Target, a terpene cyclase/mutase family protein from a Euryarchaeota archaeon: MLEDDQPAVQYLTLKELVGKAEDDPEVQAAKELIPKKGWAADVLVRQNSKGWWVGAESLYQPKYLSTNWMLLVLSDLALTKEDPRIERACDLWIRRYSRAEGGFAIERDKKAHLCTTGNMARALVRFGYADHPDVARAFEWFVEHRDKNGGWSCFGSGRNLDSWEPMSAFAVYPKKKWTEGMKRAVEAAAEFYLQRELHRQGDHYEPWYRFHYPTHYYYDLLVGLDFMTALGYGDDPRLKHAFTHLKEKRRSDGRWNLDAIHPDVEGSIAEWYAKHPKHAPVPFGIEAAGKPSKMITLRAMIVLERLERAK

Starting minibinder, 63 residues long: MEEYKKRAEKLEKEGGSKEALNEFLDLFYDYVMHMYHSGELTDEEVREASDIYDRIEEALEKA

Predicted starting complex, target first:
Amino acid sequence: MLEDDQPAVQYLTLKELVGKAEDDPEVQAAKELIPKKGWAADVLVRQNSKGWWVGAESLYQPKYLSTNWMLLVLSDLALTKEDPRIERACDLWIRRYSRAEGGFAIERDKKAHLCTTGNMARALVRFGYADHPDVARAFEWFVEHRDKNGGWSCFGSGRNLDSWEPMSAFAVYPKKKWTEGMKRAVEAAAEFYLQRELHRQGDHYEPWYRFHYPTHYYYDLLVGLDFMTALGYGDDPRLKHAFTHLKEKRRSDGRWNLDAIHPDVEGSIAEWYAKHPKHAPVPFGIEAAGKPSKMITLRAMIVLERLERAK
Amino acid sequence: MEEYKKRAEKLEKEGGSKEALNEFLDLFYDYVMHMYHSGELTDEEVREASDIYDRIEEALEKA
Repeated sequence: MLEDDQPAVQYLTLKELVGKAEDDPEVQAAKELIPKKGWAADVLVRQNSKGWWVGAESLYQPKYLSTNWMLLVLSDLALTKEDPRIERACDLWIRRYSRAEGGFAIERDKKAHLCTTGNMARALVRFGYADHPDVARAFEWFVEHRDKNGGWSCFGSGRNLDSWEPMSAFAVYPKKKWTEGMKRAVEAAAEFYLQRELHRQGDHYEPWYRFHYPTHYYYDLLVGLDFMTALGYGDDPRLKHAFTHLKEKRRSDGRWNLDAIHPDVEGSIAEWYAKHPKHAPVPFGIEAAGKPSKMITLRAMIVLERLERAK
Repeated sequence: MEEYKKRAEKLEKEGGSKEALNEFLDLFYDYVMHMYHSGELTDEEVREASDIYDRIEEALEKA
């Protein structure tokens, strides 16, 4: 992870695992390279001069190559609005997706959408927009739109673990900005996830046991461990199953594989895409499935480091 | 799923504008994909949803 071919991974490793300060010369050298080489550079080179990817008419379609999806990937790579290309894209994204009641929605929707709001709020905080009024309204919107069981639901249906995006947004939102309502919302949602041990809703769902990147809007056990440990719940014994799975997937060389790239296209979904090819997504991946992954290894090691520090 | 089925039936029986039909198709597609990948829909339910999608898409072509 300290190889310089992926400066974003190098930067995050130095900061999150080695524990070096932001002003450390090695950290600053890696940071400078993030927009210049590797995955972030490859994504940025495809950006239009007006700030979008693929087409301006929809920031959401086509999945997973358009502006929304590229910004989610870039938000994982330690870029911020200090880069004018990021700022230009984020300004367009906010302008298109903000809704008057709070939260964010794609162009076709007049009302804010939970999963879009969660992903976008998280990305915008990472990009340096934590003080933006629309971001603040999105976090209040999460508080107002909790499900009765303490979690959230994009489509009003019962299990809710896969509506994880609000928790992931709170995991990066500065604690100094949290209201009492936000604190209670996170505590209730944490209890919702812990009661289910990050995986139990009556039925086993195999894709939750495969580690994916890019994440898009999909849930897996590493996604759950990431936001739960970031929010300070890493020492809760109800995470044992998820941690056991994480540790069992560790290779003898200390790395983790990328298990799959979403979408997992098989069965009835494969039939749907064959029948409706205009709506079939184009998978986006920056690493090969079935091979050691810098991104999955980074996330896994950060999660384990948070657990060790909680002891 | 039942709520989306009822909405689809209403659109088929009463008709809808091109805008209403397109909005349903986009929302229903995202609903089905999200719910299947969350383990809330079976393969058979996805196939049923695909048939509903076809009927609304056909209605859109006539609108």

The site combines a target helix, carrying S268, I269, W272, Y273 and K275, with loops that present aromatic residues (F155, Y205, Y218) and charged ones (K63, R108, R159, D162). The binder lays its second helix across both regions, while its third follows the target helix. Every complex here is a computed model, and every outcome is a prediction drawn from it, with nothing measured. Each mutant is made from, and compared with, the best design so far, called the template.

## Mutant 1

What happens when the second helix takes D26V and Y36W? The pair is predicted to be severely damaging. In the template, binder D26 rests against target R108, while binder Y36 touches target I269 and hydrogen-bonds through its backbone to Y205. The mutant cannot be placed reliably on the target, and neither replacement can be blamed alone.

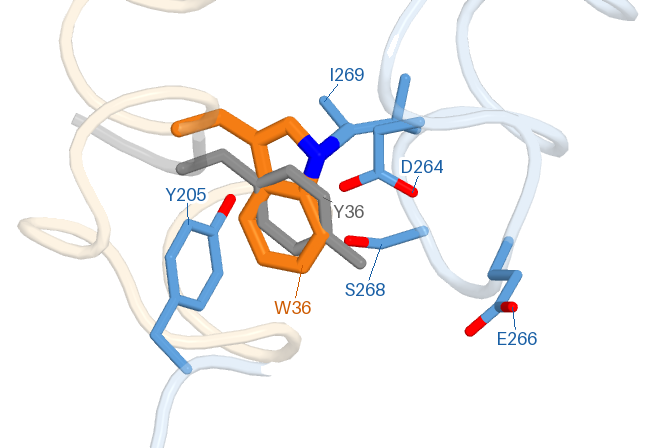
Y36W, with the old side chain gray, the new one orange, and target residues including Y205 and I269 blue. These views use one predicted model apiece and draw its polar contacts as dashes; the text goes by what most predictions agree on, which may be fewer bonds.

## Mutant 2

Can two acids give way to uncharged residues, through E40L and D51Y? The prediction is that this is very damaging. Binder E40 and D51 form salt bridges with target R159 and K275, respectively. Leucine and tyrosine cannot do so, which may be why no convincing complex emerges.

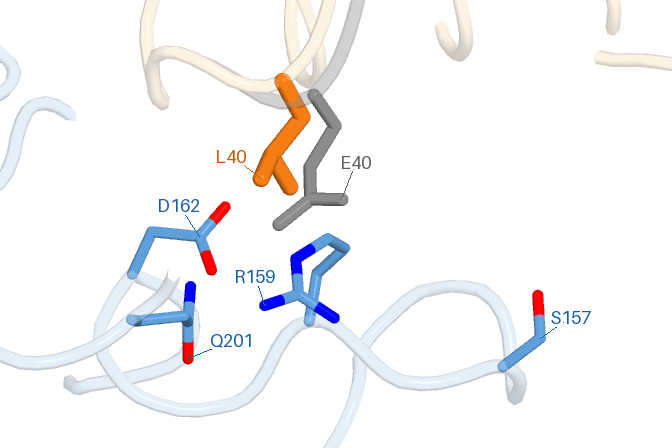
E40L near target R159, D162 and Q201.

## Mutant 3

How does the third helix respond to D43A and E57R? Together they are predicted to be highly damaging. Binder D43 hydrogen-bonds to both the backbone and side chain of target S268, whereas binder E57 only grazes target H276 and H279. The mutant's position is uncertain, plausibly in part because alanine's side chain cannot make those bonds.

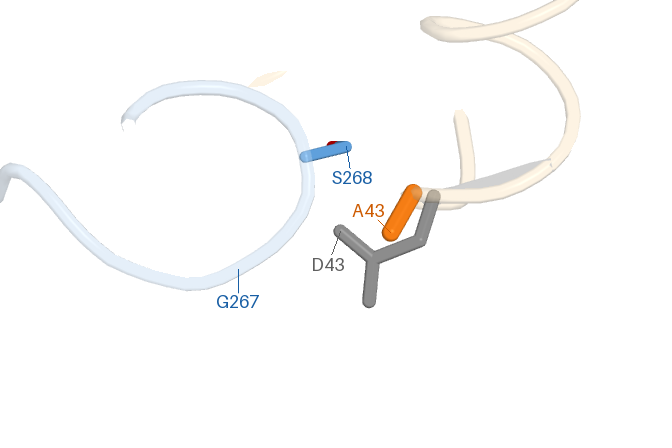
D43A, laid onto the template's pose, beside target G267 and S268.

## Mutant 4

What about E40N in the loop, with V46F in the third helix? This mutant is predicted to be damaging. Binder N40 trades the salt bridge with target R159 for a hydrogen bond to D162, and binder F46 reaches beyond target S268 to I269 and W272. Binder Y29 and V32 lose contact with that tryptophan as F28 gains it, suggesting that the added ring disturbs existing packing.

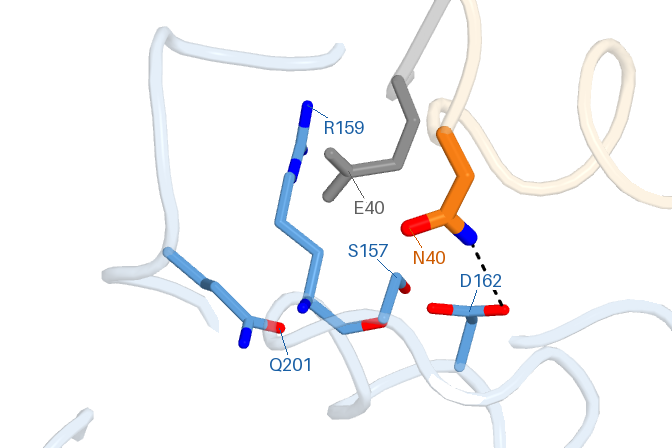
E40N with target R159 and D162 nearby.

## Mutant 5

Do D43H and R47T suit the third helix? They are predicted to be strongly damaging. Both original residues lie against target S268, and binder R47 also pairs with target E271. No dependable pose is found; losing that salt bridge while reshaping the hydrogen-bonding group at position 43 is a possible cause.

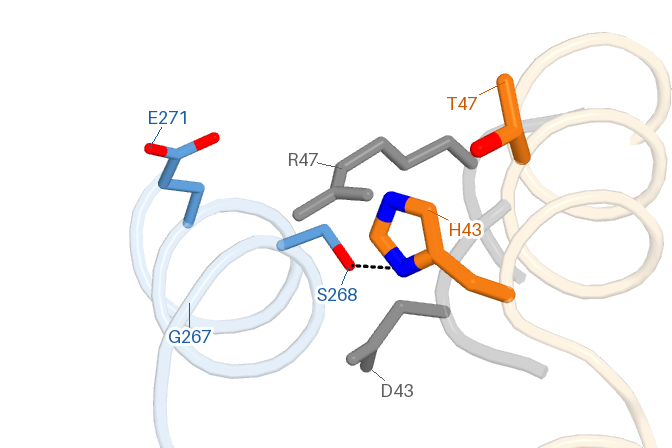
D43H and R47T opposite target G267, S268 and E271.

## Mutant 6

What follows if M33K and S38D add charges to the second helix? The result is predicted to be damaging. In the template, binder M33 nestles against target I269, W272 and Y273, and binder S38 hydrogen-bonds to target D162. The mutant docks differently, with its K33 pairing with target D162 and its D38 with target K63. The new charges may favor partners that draw the binder out of place.

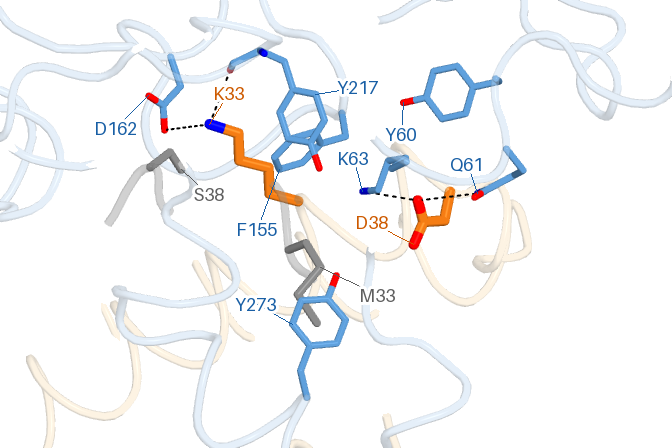
M33K and S38D among target K63, D162, Y217 and Y273.

## Mutant 7

How do Y31D, Y53Q and E57N fare together? They are predicted to be severely damaging. Binder Y31 leans on target F155, and binder Y53 on target W272, H276 and H279, while binder E57 is peripheral. With no trustworthy pose to inspect, the loss of aromatic packing is a likely but unproven explanation.

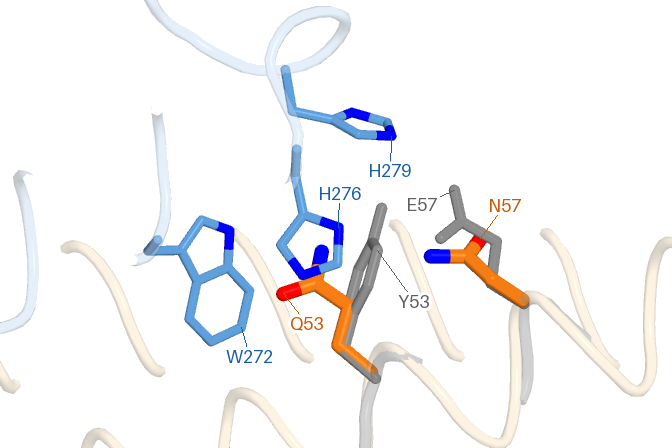
Y53Q and E57N, overlaid on the template's pose, near target W272, H276 and H279.

## Mutant 8

What is the effect of D30Y with D54N? The pair is predicted to be tolerated, with no clear gain, so the template stays. Binder Y30 gives up salt bridges to target K63 and R108 but lies against Y60, I106 and F155 and hydrogen-bonds to Q61. Binder N54 keeps the bond to target H276 and loses the bridge to K275. New packing may offset the lost charge pairs.

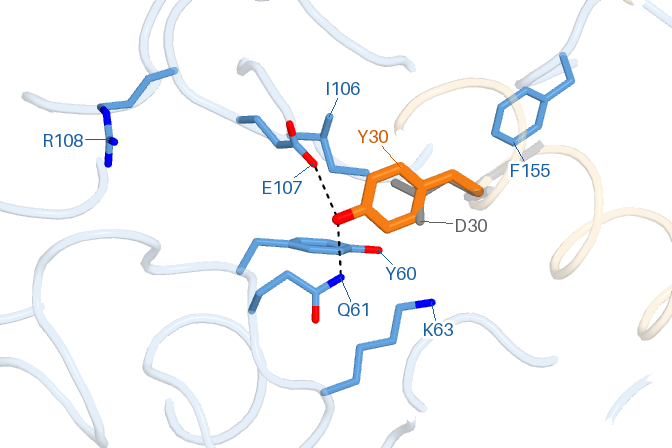
D30Y amid target Y60, K63, I106, R108 and F155.

## Mutant 9

Does the binder accept M35L and D43T? This combination is predicted to be very damaging. Binder M35 only brushes target F155 and S157, so suspicion falls on position 43, where a short, branched threonine may fail to reproduce the bonds to target S268. The mutant has no reliable pose to confirm this.

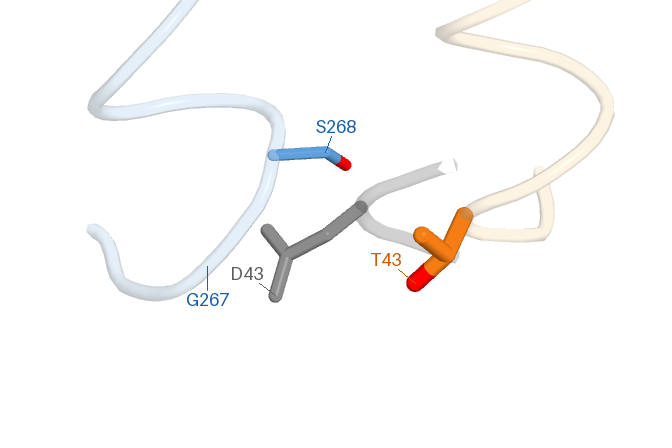
D43T next to target G267 and S268.

## Mutant 10

Where do E40K, D51E and E57L lead? They are predicted to be tolerated, doing about as well as the template, and are not kept. Binder K40 leaves target R159 for Q201, binder E51 preserves the bridge to target K275, and binder L57 settles against target H279. The salt bridge at position 40 thus seems dispensable, at least in this company.

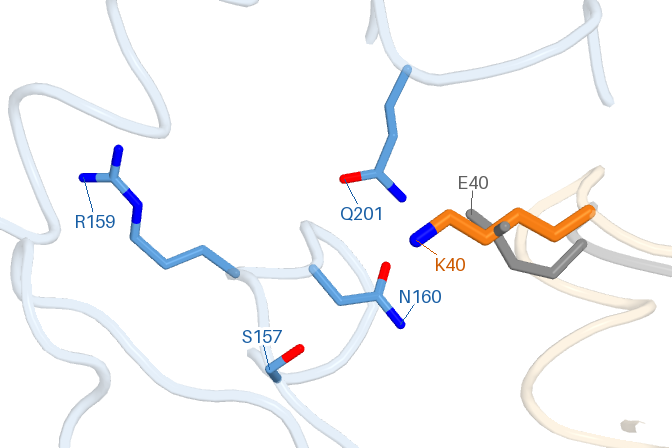
E40K in the vicinity of target R159, N160 and Q201.

## Mutant 11

What comes of M35E, S38N and D43N? The trio is predicted to be advantageous and becomes the template. Binder N43 retains the hydrogen bonds to target S268, probably because asparagine, unlike alanine, histidine or threonine, closely matches aspartate's shape. Binder N38 still touches target D162 but loses serine's bond to it, and binder E35 brings a like charge near that same acid. These contacts do not explain the gain.

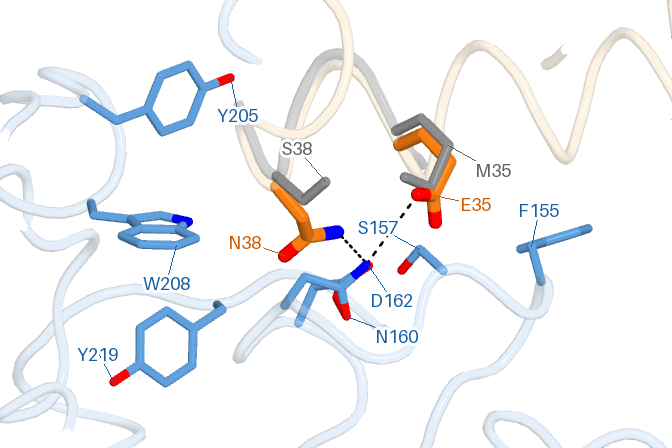
S38N and M35E around target F155, D162 and W208.

## Mutant 12

Does it matter if the first helix takes Y4W and the third A49G? It does: the pair is predicted to be highly damaging. Before and after, binder position 4 merely skims target F155, and position 49 target W272, so the contacts reveal little. Glycine may weaken its helix, or tryptophan may strain the binder's fold.

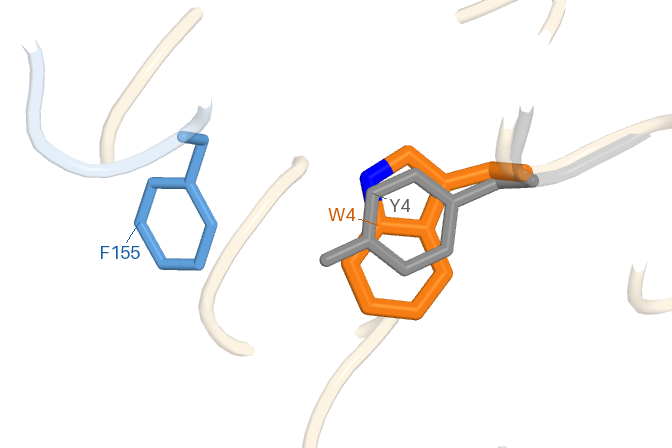
Y4W beside target F155.

## Mutant 13

How does the template take M33E and E44D? These replacements are predicted to be advantageous, and both are carried forward. Where methionine touches target I269 and W272, binder E33 forms a salt bridge with target K63 and hydrogen bonds with Y217, Y218 and Y273. A lysine and tyrosine hydroxyls are natural partners for a carboxylate, which may also explain why the earlier M33K mutant docks differently. Binder position 44 makes no lasting target contact, though its contribution is not isolated.

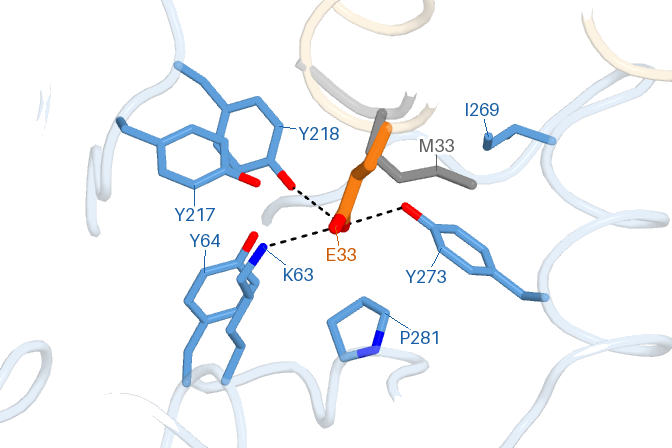
M33E among target K63, Y217, Y218 and Y273.

## Mutant 14

What do K6R and H37F bring? The mutant is predicted to be advantageous and takes over as template. Binder F37 keeps the backbone bond to target Y205 and the packing against Y218, P263 and I269. It loses histidine's contact with target D264 and hydrogen bond to Y273, but now presses against H262 and Y273. This ring-rich pocket may prefer a nonpolar occupant, although K6R, with no stable target contact, could also contribute.

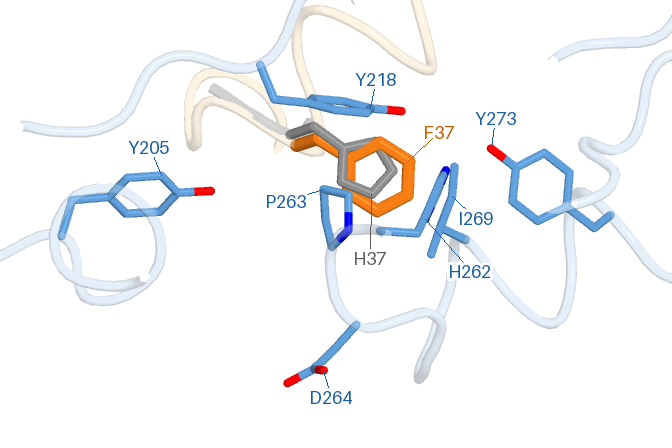
H37F surrounded by target Y218, H262, P263, I269 and Y273.

## Mutant 15

Is there a place for more hydrophobic bulk, through V32I and N38M? The change is predicted to be strongly damaging. Binder I32 touches target W272 just as valine does. Binder N38, which in the current template meets target D162 and hydrogen-bonds to W208, gives way to a methionine lying against target Y218 and Y219. The lost polar fit may be the larger problem.

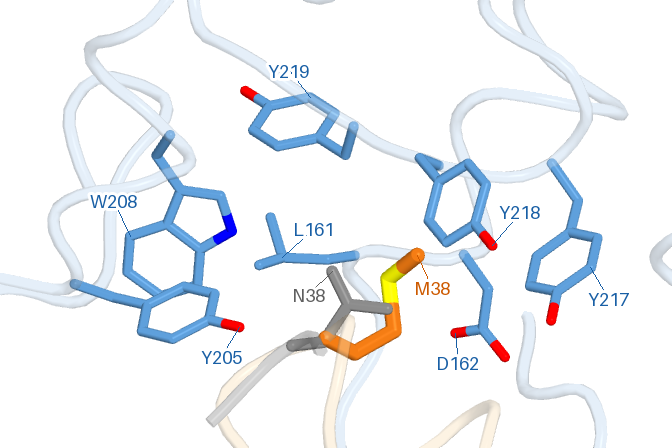
N38M with target D162, W208, Y218 and Y219.

## Mutant 16

What if H34Q accompanies N38S, a return to serine? This pair is predicted to be damaging. Binder H34 contacts target F155, D162 and Y217, whereas glutamine reaches C154 and F155. Binder S38 stays against target D162 but lacks the bond to W208. Either loss could account for the decline.

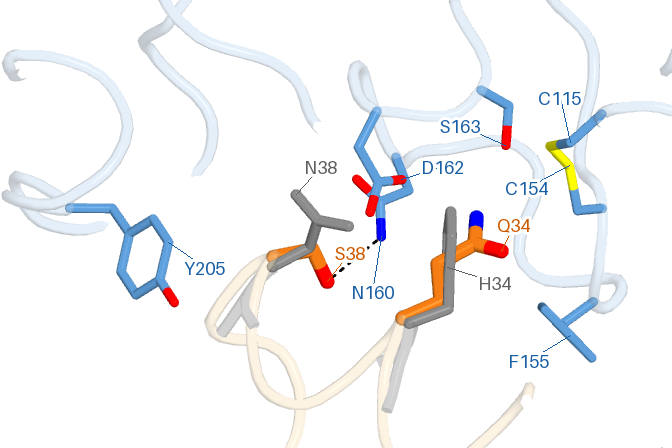
H34Q and N38S near target C154, F155 and D162.

## The resulting design

The best design is mutant 14, which carries K6R, M33E, M35E, H37F, S38N, D43N and E44D. It is predicted to be far better than the start, and its interface is modelled with confidence.

Its sequence: MEEYKRRAEKLEKEGGSKEALNEFLDLFYDYVEHEYFNGELTNDEVREASDIYDRIEEALEKA

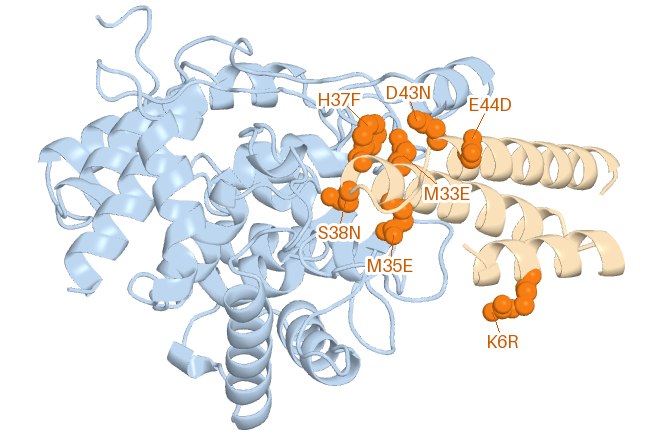
The whole final complex, with the target pale blue, the binder pale orange and side chains that differ from the start as orange spheres.

In the binder's second helix, the predictions favor glutamate at 33, facing target K63 and Y273, and phenylalanine at 37, in the pocket around target Y218, P263 and I269. Beside target D162 they favor histidine at binder position 34 and asparagine at 38, the latter bonding to target W208. Binder Y29, V32, V46 and Y53 supply aromatic and compact nonpolar packing around target W272, while binder Y31 and Y36 cover target F155 and I269.

In the third helix, the predictions favor asparagine or aspartate at 43 to hold target S268, with binder R47 and D54 complementing target E271 and K275. Binder positions 30, 40 and 57 appear more adaptable, depending on the accompanying replacements.

Since replacements always come in groups here, the warnings are inferences. The predictions argue against alanine, histidine or threonine at 43, lysine at 33, methionine or aspartate at 38, a bulky ring at 46, stripping the interface tyrosines, and pairing tryptophan at 4 with glycine at 49.